Nanobody design against ribosomal protein bS20

A lysine partway along a helix sits at the heart of this site, offering a binder both a positive tip to pair with and a long nonpolar stem to lean on. The target is bS20, a protein of the small ribosomal subunit, here from Gammaproteobacteria. Every structure below is a prediction, and every statement about binding is inferred from those structures, with nothing measured.

Target sequence: MANTAQARKRVRQADTRRLRNMSQNSSMRTIIKKFNKMIESNMIKEAKEFFTDVVKKVDTMVTKKLIHLNRASRLKSRLSKKLAAHSSK

Starting nanobody (VHH): QVQLQESGGGLVQAGGSLRLSCVASGRTEDLDLRVWFRQAPGKERKFVAAIDDEDGYVAESVKGRFTISRDNAKNTVHLQMNSLKPEDTAVYYCHSTDSKEKKGYWGKGTQVTVSS

Residues are numbered sequentially along each chain, not by an antibody scheme. The central lysine is target K34, which forms a basic patch with K33 and K37. The starting binder meets this patch with acidic residues, D32 in CDR1 and D52 through D55 in CDR2, while its L33 and V35 cover target M38. The binder's framework also takes part: F47 rests on target F50, F37 and W106 meet target E46, and R45 pairs with target E49. Each variant is made from the current lead and compared with it, beginning with this design.

The mutation G104N, in the binder's CDR3, is predicted to weaken binding greatly. The glycine only grazes target M43, yet with asparagine there the binder has no reliable placement on the target. So faint a contact does not explain the loss, though glycine may allow a backbone shape or a close approach that a side chain prevents.

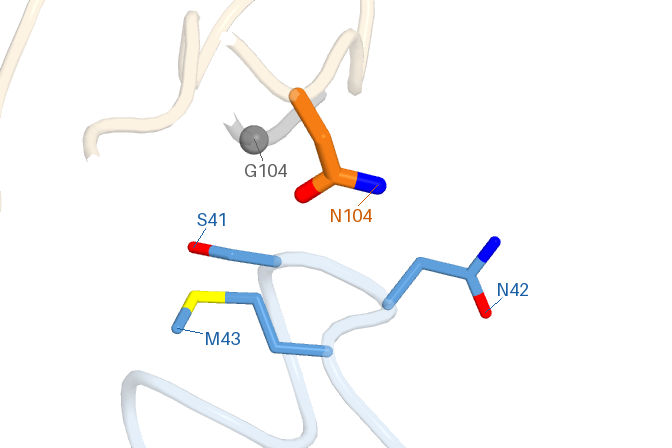
Binder mutation G104N beside target S41, N42 and M43, with the old side chain in gray, the new one in orange and target residues in blue. Each close-up shows one of several predicted models, with close polar atoms joined by dashes; the text counts only contacts that most of the models share.

With K102H, also in CDR3, computed binding stays about level. Histidine does what lysine does, hydrogen bonding to the backbone of target E40 and resting against S41, so these contacts appear not to require lysine in particular. The current lead keeps K102.

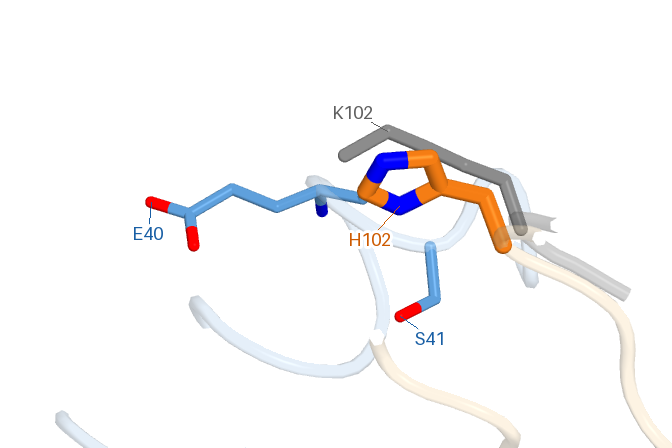
Binder mutation K102H with target E40 and S41.

Combining D32I in CDR1 with E54D in CDR2 sends computed binding far down. In the current lead, binder D32 forms a salt bridge with target K37, and binder E54 forms one with target K33. The variant removes the first charge and shortens the reach of the second, and no trustworthy complex emerges. This pair alone cannot show which mutation is responsible, and it is dropped.

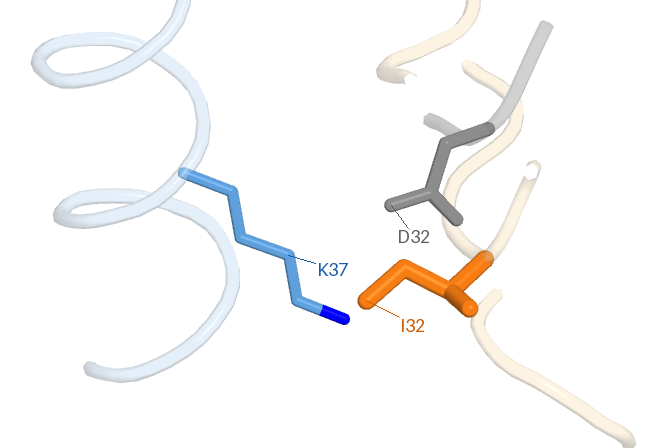
Binder mutation D32I with target K37.

H95N, at the base of CDR3, is predicted to strengthen binding. Histidine lies against target M43 and hydrogen bonds to target E46, whereas the smaller asparagine hardly reaches either. Elsewhere, binder D32 settles against target K37, binder R45 against target E49 and binder F47 against target M38, while binder K102 gives up its contacts with target E40 and S41. A smaller residue here may let the surrounding surface seat better. This variant becomes the current lead.

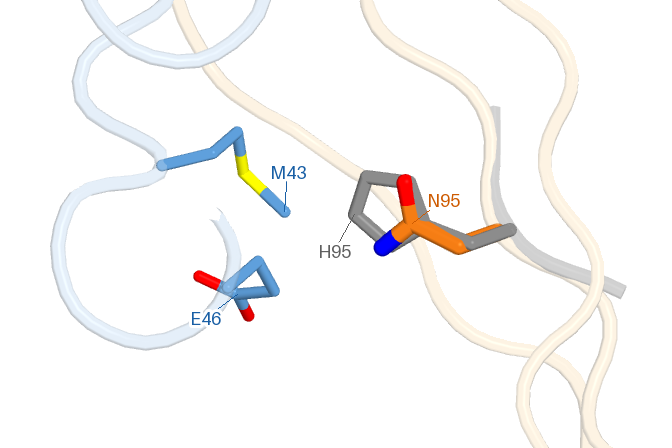
Binder mutation H95N with target M43 and E46.

Computed binding goes down with D98N in CDR3. The aspartate just brushes target S41, and the neutral asparagine holds no lasting contact. Binder K102 loses a backbone hydrogen bond to target N42, although binder R45 also escapes the like charge of target K45. The aspartate may help shape its lysine-rich loop more than it grips the target. D98 stays.

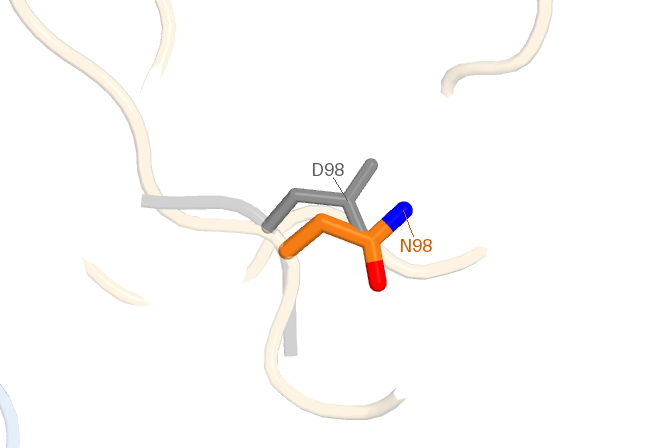
Binder mutation D98N, with no target residue near enough to be drawn.

Together, L33R in CDR1 and D52S in CDR2 are predicted to diminish binding severely. Binder L33 lies across target K34 and M38, and binder D52 forms salt bridges with target K33, K34 and K37. The variant cannot be placed with confidence. Adding a positive charge and removing a negative one beside these lysines is plausibly unfavorable, as is losing the leucine's fit, but the effects cannot be separated. Neither mutation is kept.

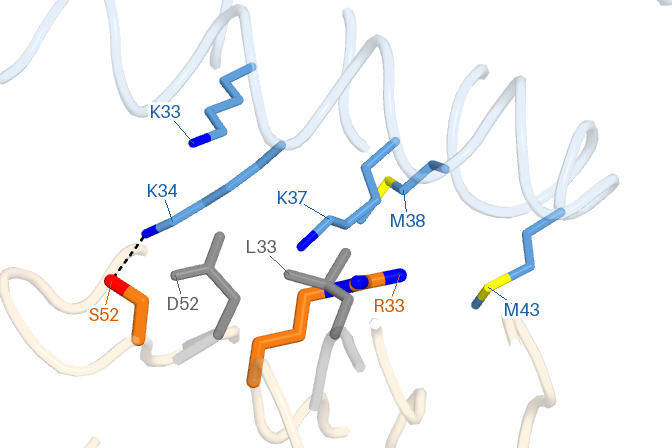
Binder mutations L33R and D52S with target K33, K34, K37, M38 and M43.

D55G in CDR2 is predicted to be harmless, with no clear gain. Glycine keeps the backbone hydrogen bond to target K34 but gives up the aspartate's contacts with T30 and its salt bridges to K33 and K34. Binder D52 also loses its bridge to target K33. New packing by binder L33, D52 and E54 against the target lysines may compensate. The current lead is unchanged.

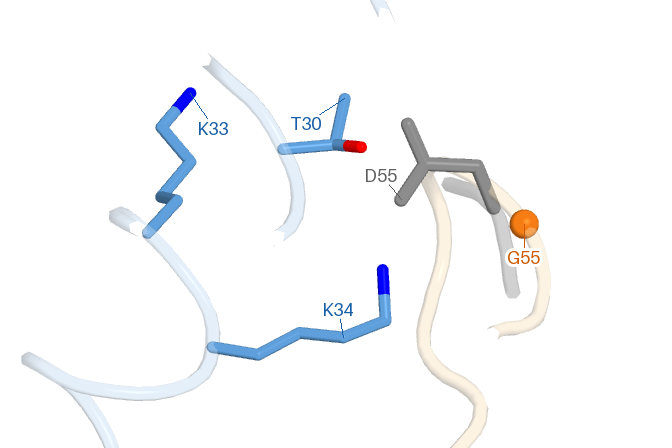
Binder mutation D55G with target T30, K33 and K34.

On its own, E54D in CDR2 is predicted to boost binding. The shorter acid retains the salt bridge to target K33 and now nestles against T30. Binder L33 gains packing on target K37, binder D52 gains packing on target K34, and binder Y57 forms a hydrogen bond to target D53. Binder D52 and D55 both lose their bridges to target K33, which suggests that a snug fit counts for more here than extra ion pairs. E54D joins H95N in the current lead.

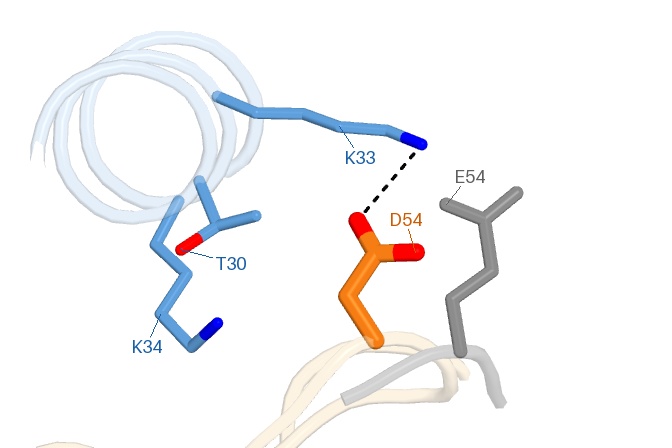
Binder mutation E54D with target T30, K33 and K34.

D32I alone, in CDR1, is predicted to be very harmful. The aspartate both leans on target K37 and pairs with its charge, while isoleucine finds no stable partner. The binder shifts on the target, and its L33, F37 and F47 lose their packing on target K37, E46 and M38, respectively. D32 therefore looks like an anchor and is retained. Its loss probably also accounts for the earlier result with D32I and E54D together.

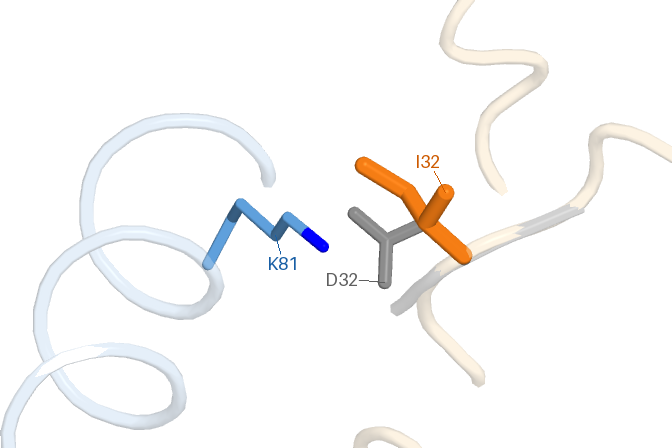
Binder mutation D32I near target K81, with the old binder laid onto the new pose.

A50G in CDR2 makes computed binding go down steeply. The alanine makes only light contact with target K34, but without its methyl group the binder has no dependable pose. That contact seems too small to explain the result, and glycine may instead loosen the strand leading into the acidic loop. The alanine stays.

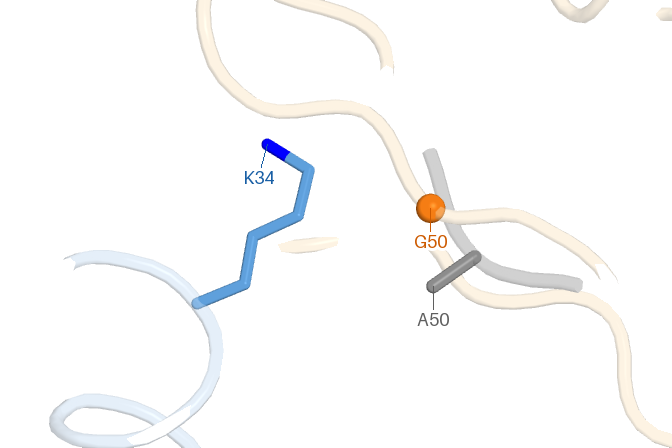
Binder mutation A50G with target K34.

The CDR1 mutation L33V is predicted to weaken binding sharply. Leucine spans target K34, K37 and M38, where lysine stems and methionine can offer a nonpolar bed. With valine, the complex is no longer modelled convincingly. Valine is also hydrophobic but is shorter and branches next to the backbone, so reach and shape seem to matter. The current lead keeps leucine.

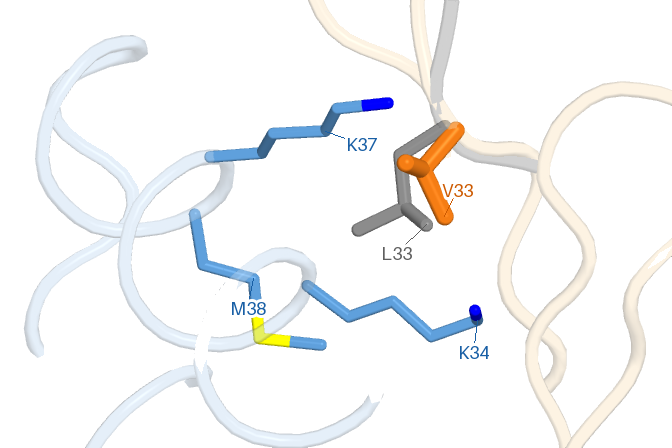
Binder mutation L33V with target K34, K37 and M38, the variant laid onto the earlier design's pose.

With K103A in CDR3, computed binding goes down a long way. The lysine merely skims target S41, and the alanine variant has no well-defined position on the target. The contacts do not explain this, and the mutation is discarded.

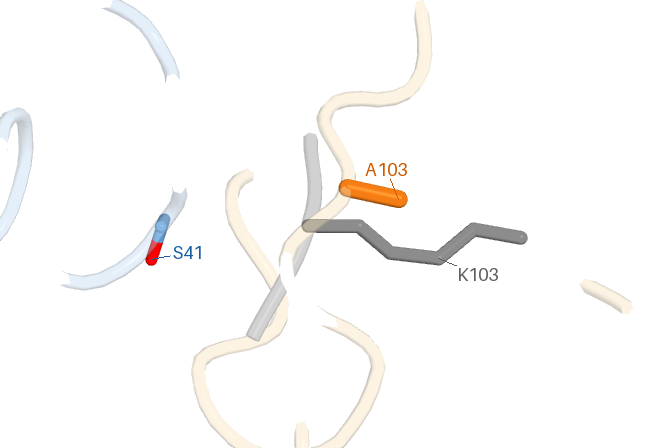
Binder mutation K103A with target S41.

Y57I in CDR2 leaves computed binding essentially unchanged. Tyrosine lies against target I31, K34, F50 and D53 and hydrogen bonds to that aspartate. Isoleucine loses target D53 but keeps the others and adds T30. Nearby, the binder's own D53 gains a salt bridge to target K37, while binder D55 loses its hydrogen bond to target T30 and its bridge to K34. The aromatic ring appears dispensable, but with no advantage to the swap, the current lead keeps Y57.

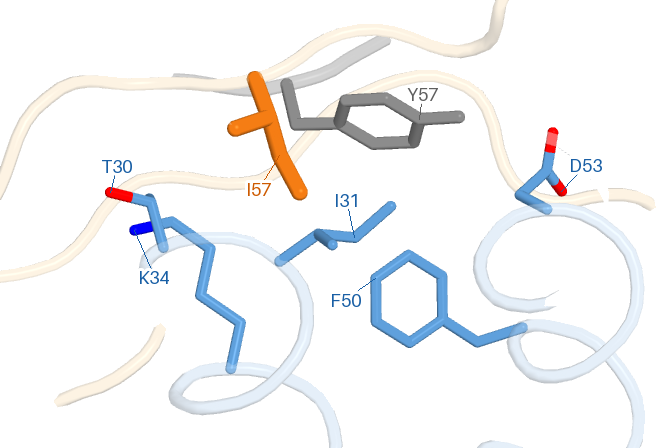
Binder mutation Y57I with target T30, I31, K34, F50 and D53.

T97V in CDR3 is predicted to diminish binding. Threonine sits against target S41 and M43, whereas valine, similar in shape but lacking the hydroxyl, scarcely meets them. Binder F47 also comes away from target M38, and binder Y57 from target D53. The hydroxyl may suit this partly polar edge of the site or help position the loop. T97 is retained.

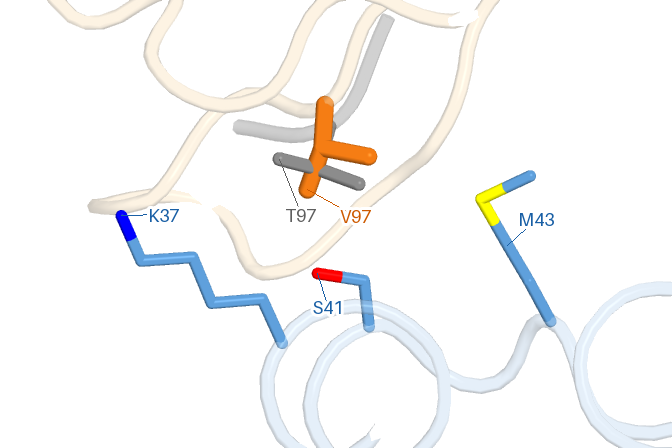
Binder mutation T97V with target K37, S41 and M43.

D55Y in CDR2 is predicted to be highly harmful. In the current lead, the aspartate touches and hydrogen bonds to target T30, and holds K34 through a salt bridge and a backbone hydrogen bond. The tyrosine variant yields no credible pose and is set aside. Since glycine is tolerated here in an earlier lead, the ring's bulk is a likelier cause than the missing charge.

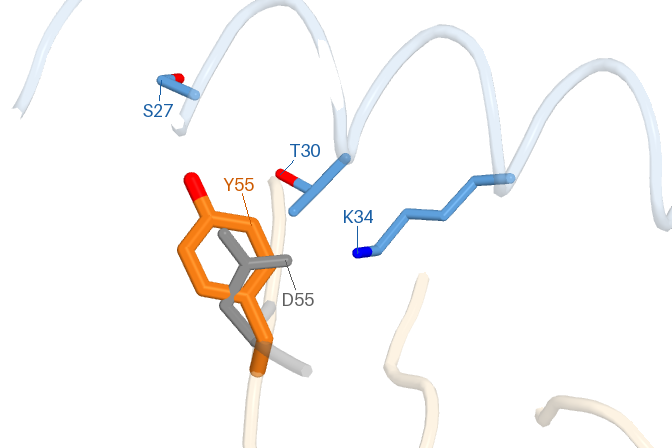
Binder mutation D55Y with target S27, T30 and K34, the variant laid onto the earlier design's pose.

Computed binding goes down heavily with K103N in CDR3. As with alanine, a glancing contact with target S41 gives way to an uncertain placement of the whole binder, so a neutral polar residue is no substitute either. Lysine's charge or length may support the loop in a way the target contacts do not reveal. K103 stays.

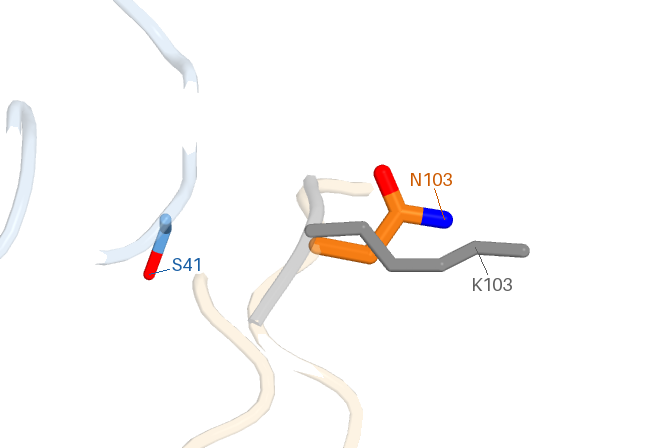
Binder mutation K103N with target S41.

Pairing D55G with Y57E in CDR2 is predicted to strengthen binding. Binder G55 keeps only the backbone hydrogen bond to target K34. Binder E57 gives up the tyrosine's contacts with target F50 and D53, still lies against I31 and K34, and hydrogen bonds to S27 and T30. Elsewhere, binder R45, F47 and K102 gain contacts with target E49, D53 and N42, respectively, while binder F47 and N95 lose packing on target M38 and M43. Glycine may make room for glutamate to take over the polar role beside target T30. D55G alone is neutral in an earlier lead, but Y57E is never tried alone, so the gain belongs to the pair. Both are carried forward.

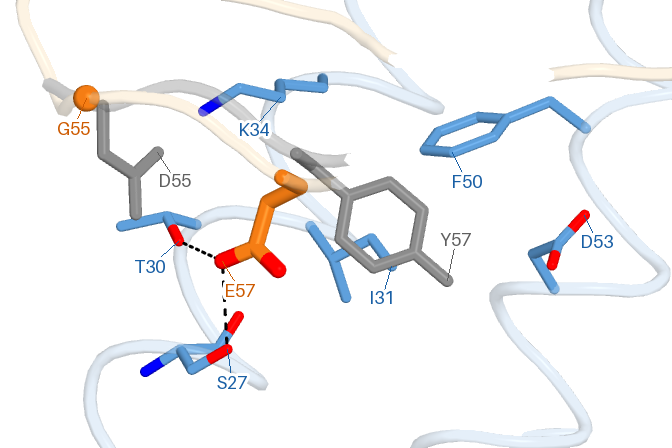
Binder mutations Y57E and D55G with target S27, T30, I31, K34, F50 and D53.

The best design overall carries E54D, D55G, Y57E and H95N. Its computed binding is far above that of the start, and its predicted interface is moderately confident.

Final sequence: QVQLQESGGGLVQAGGSLRLSCVASGRTEDLDLRVWFRQAPGKERKFVAAIDDDGGEVAESVKGRFTISRDNAKNTVHLQMNSLKPEDTAVYYCNSTDSKEKKGYWGKGTQVTVSS

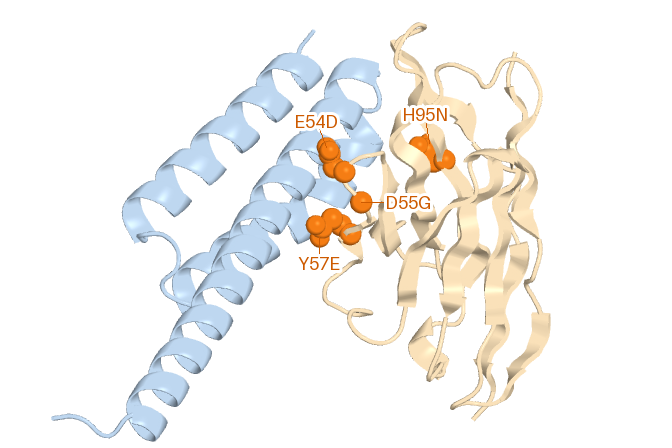
The whole final complex, with the target in pale blue, the binder in pale orange and the side chains that differ from the start as orange spheres.

The predictions favor a binder that meets target K33, K34 and K37 with both negative charge and close packing. On the binder, that means aspartates at 32, 52 and 54, leucine at 33 reaching across to target M38, and alanine at 50. Glycine at 55 together with glutamate at 57 suits the patch around target S27, T30 and I31. The binder's framework supplies the aromatic F37, F47 and W106 against target E46 and F50, and R45 against target E46 and E49, although none of these is tested by mutation. In CDR3, the predictions prefer asparagine to histidine at 95, favor keeping T97, D98, K103 and G104, and accept lysine or histidine at 102. They argue against trading the acid at 32 for a hydrophobic residue, shortening the side chain at 33 or 50, putting a bulky ring at 55, or assuming that a CDR3 residue is free to change because it hardly touches the target.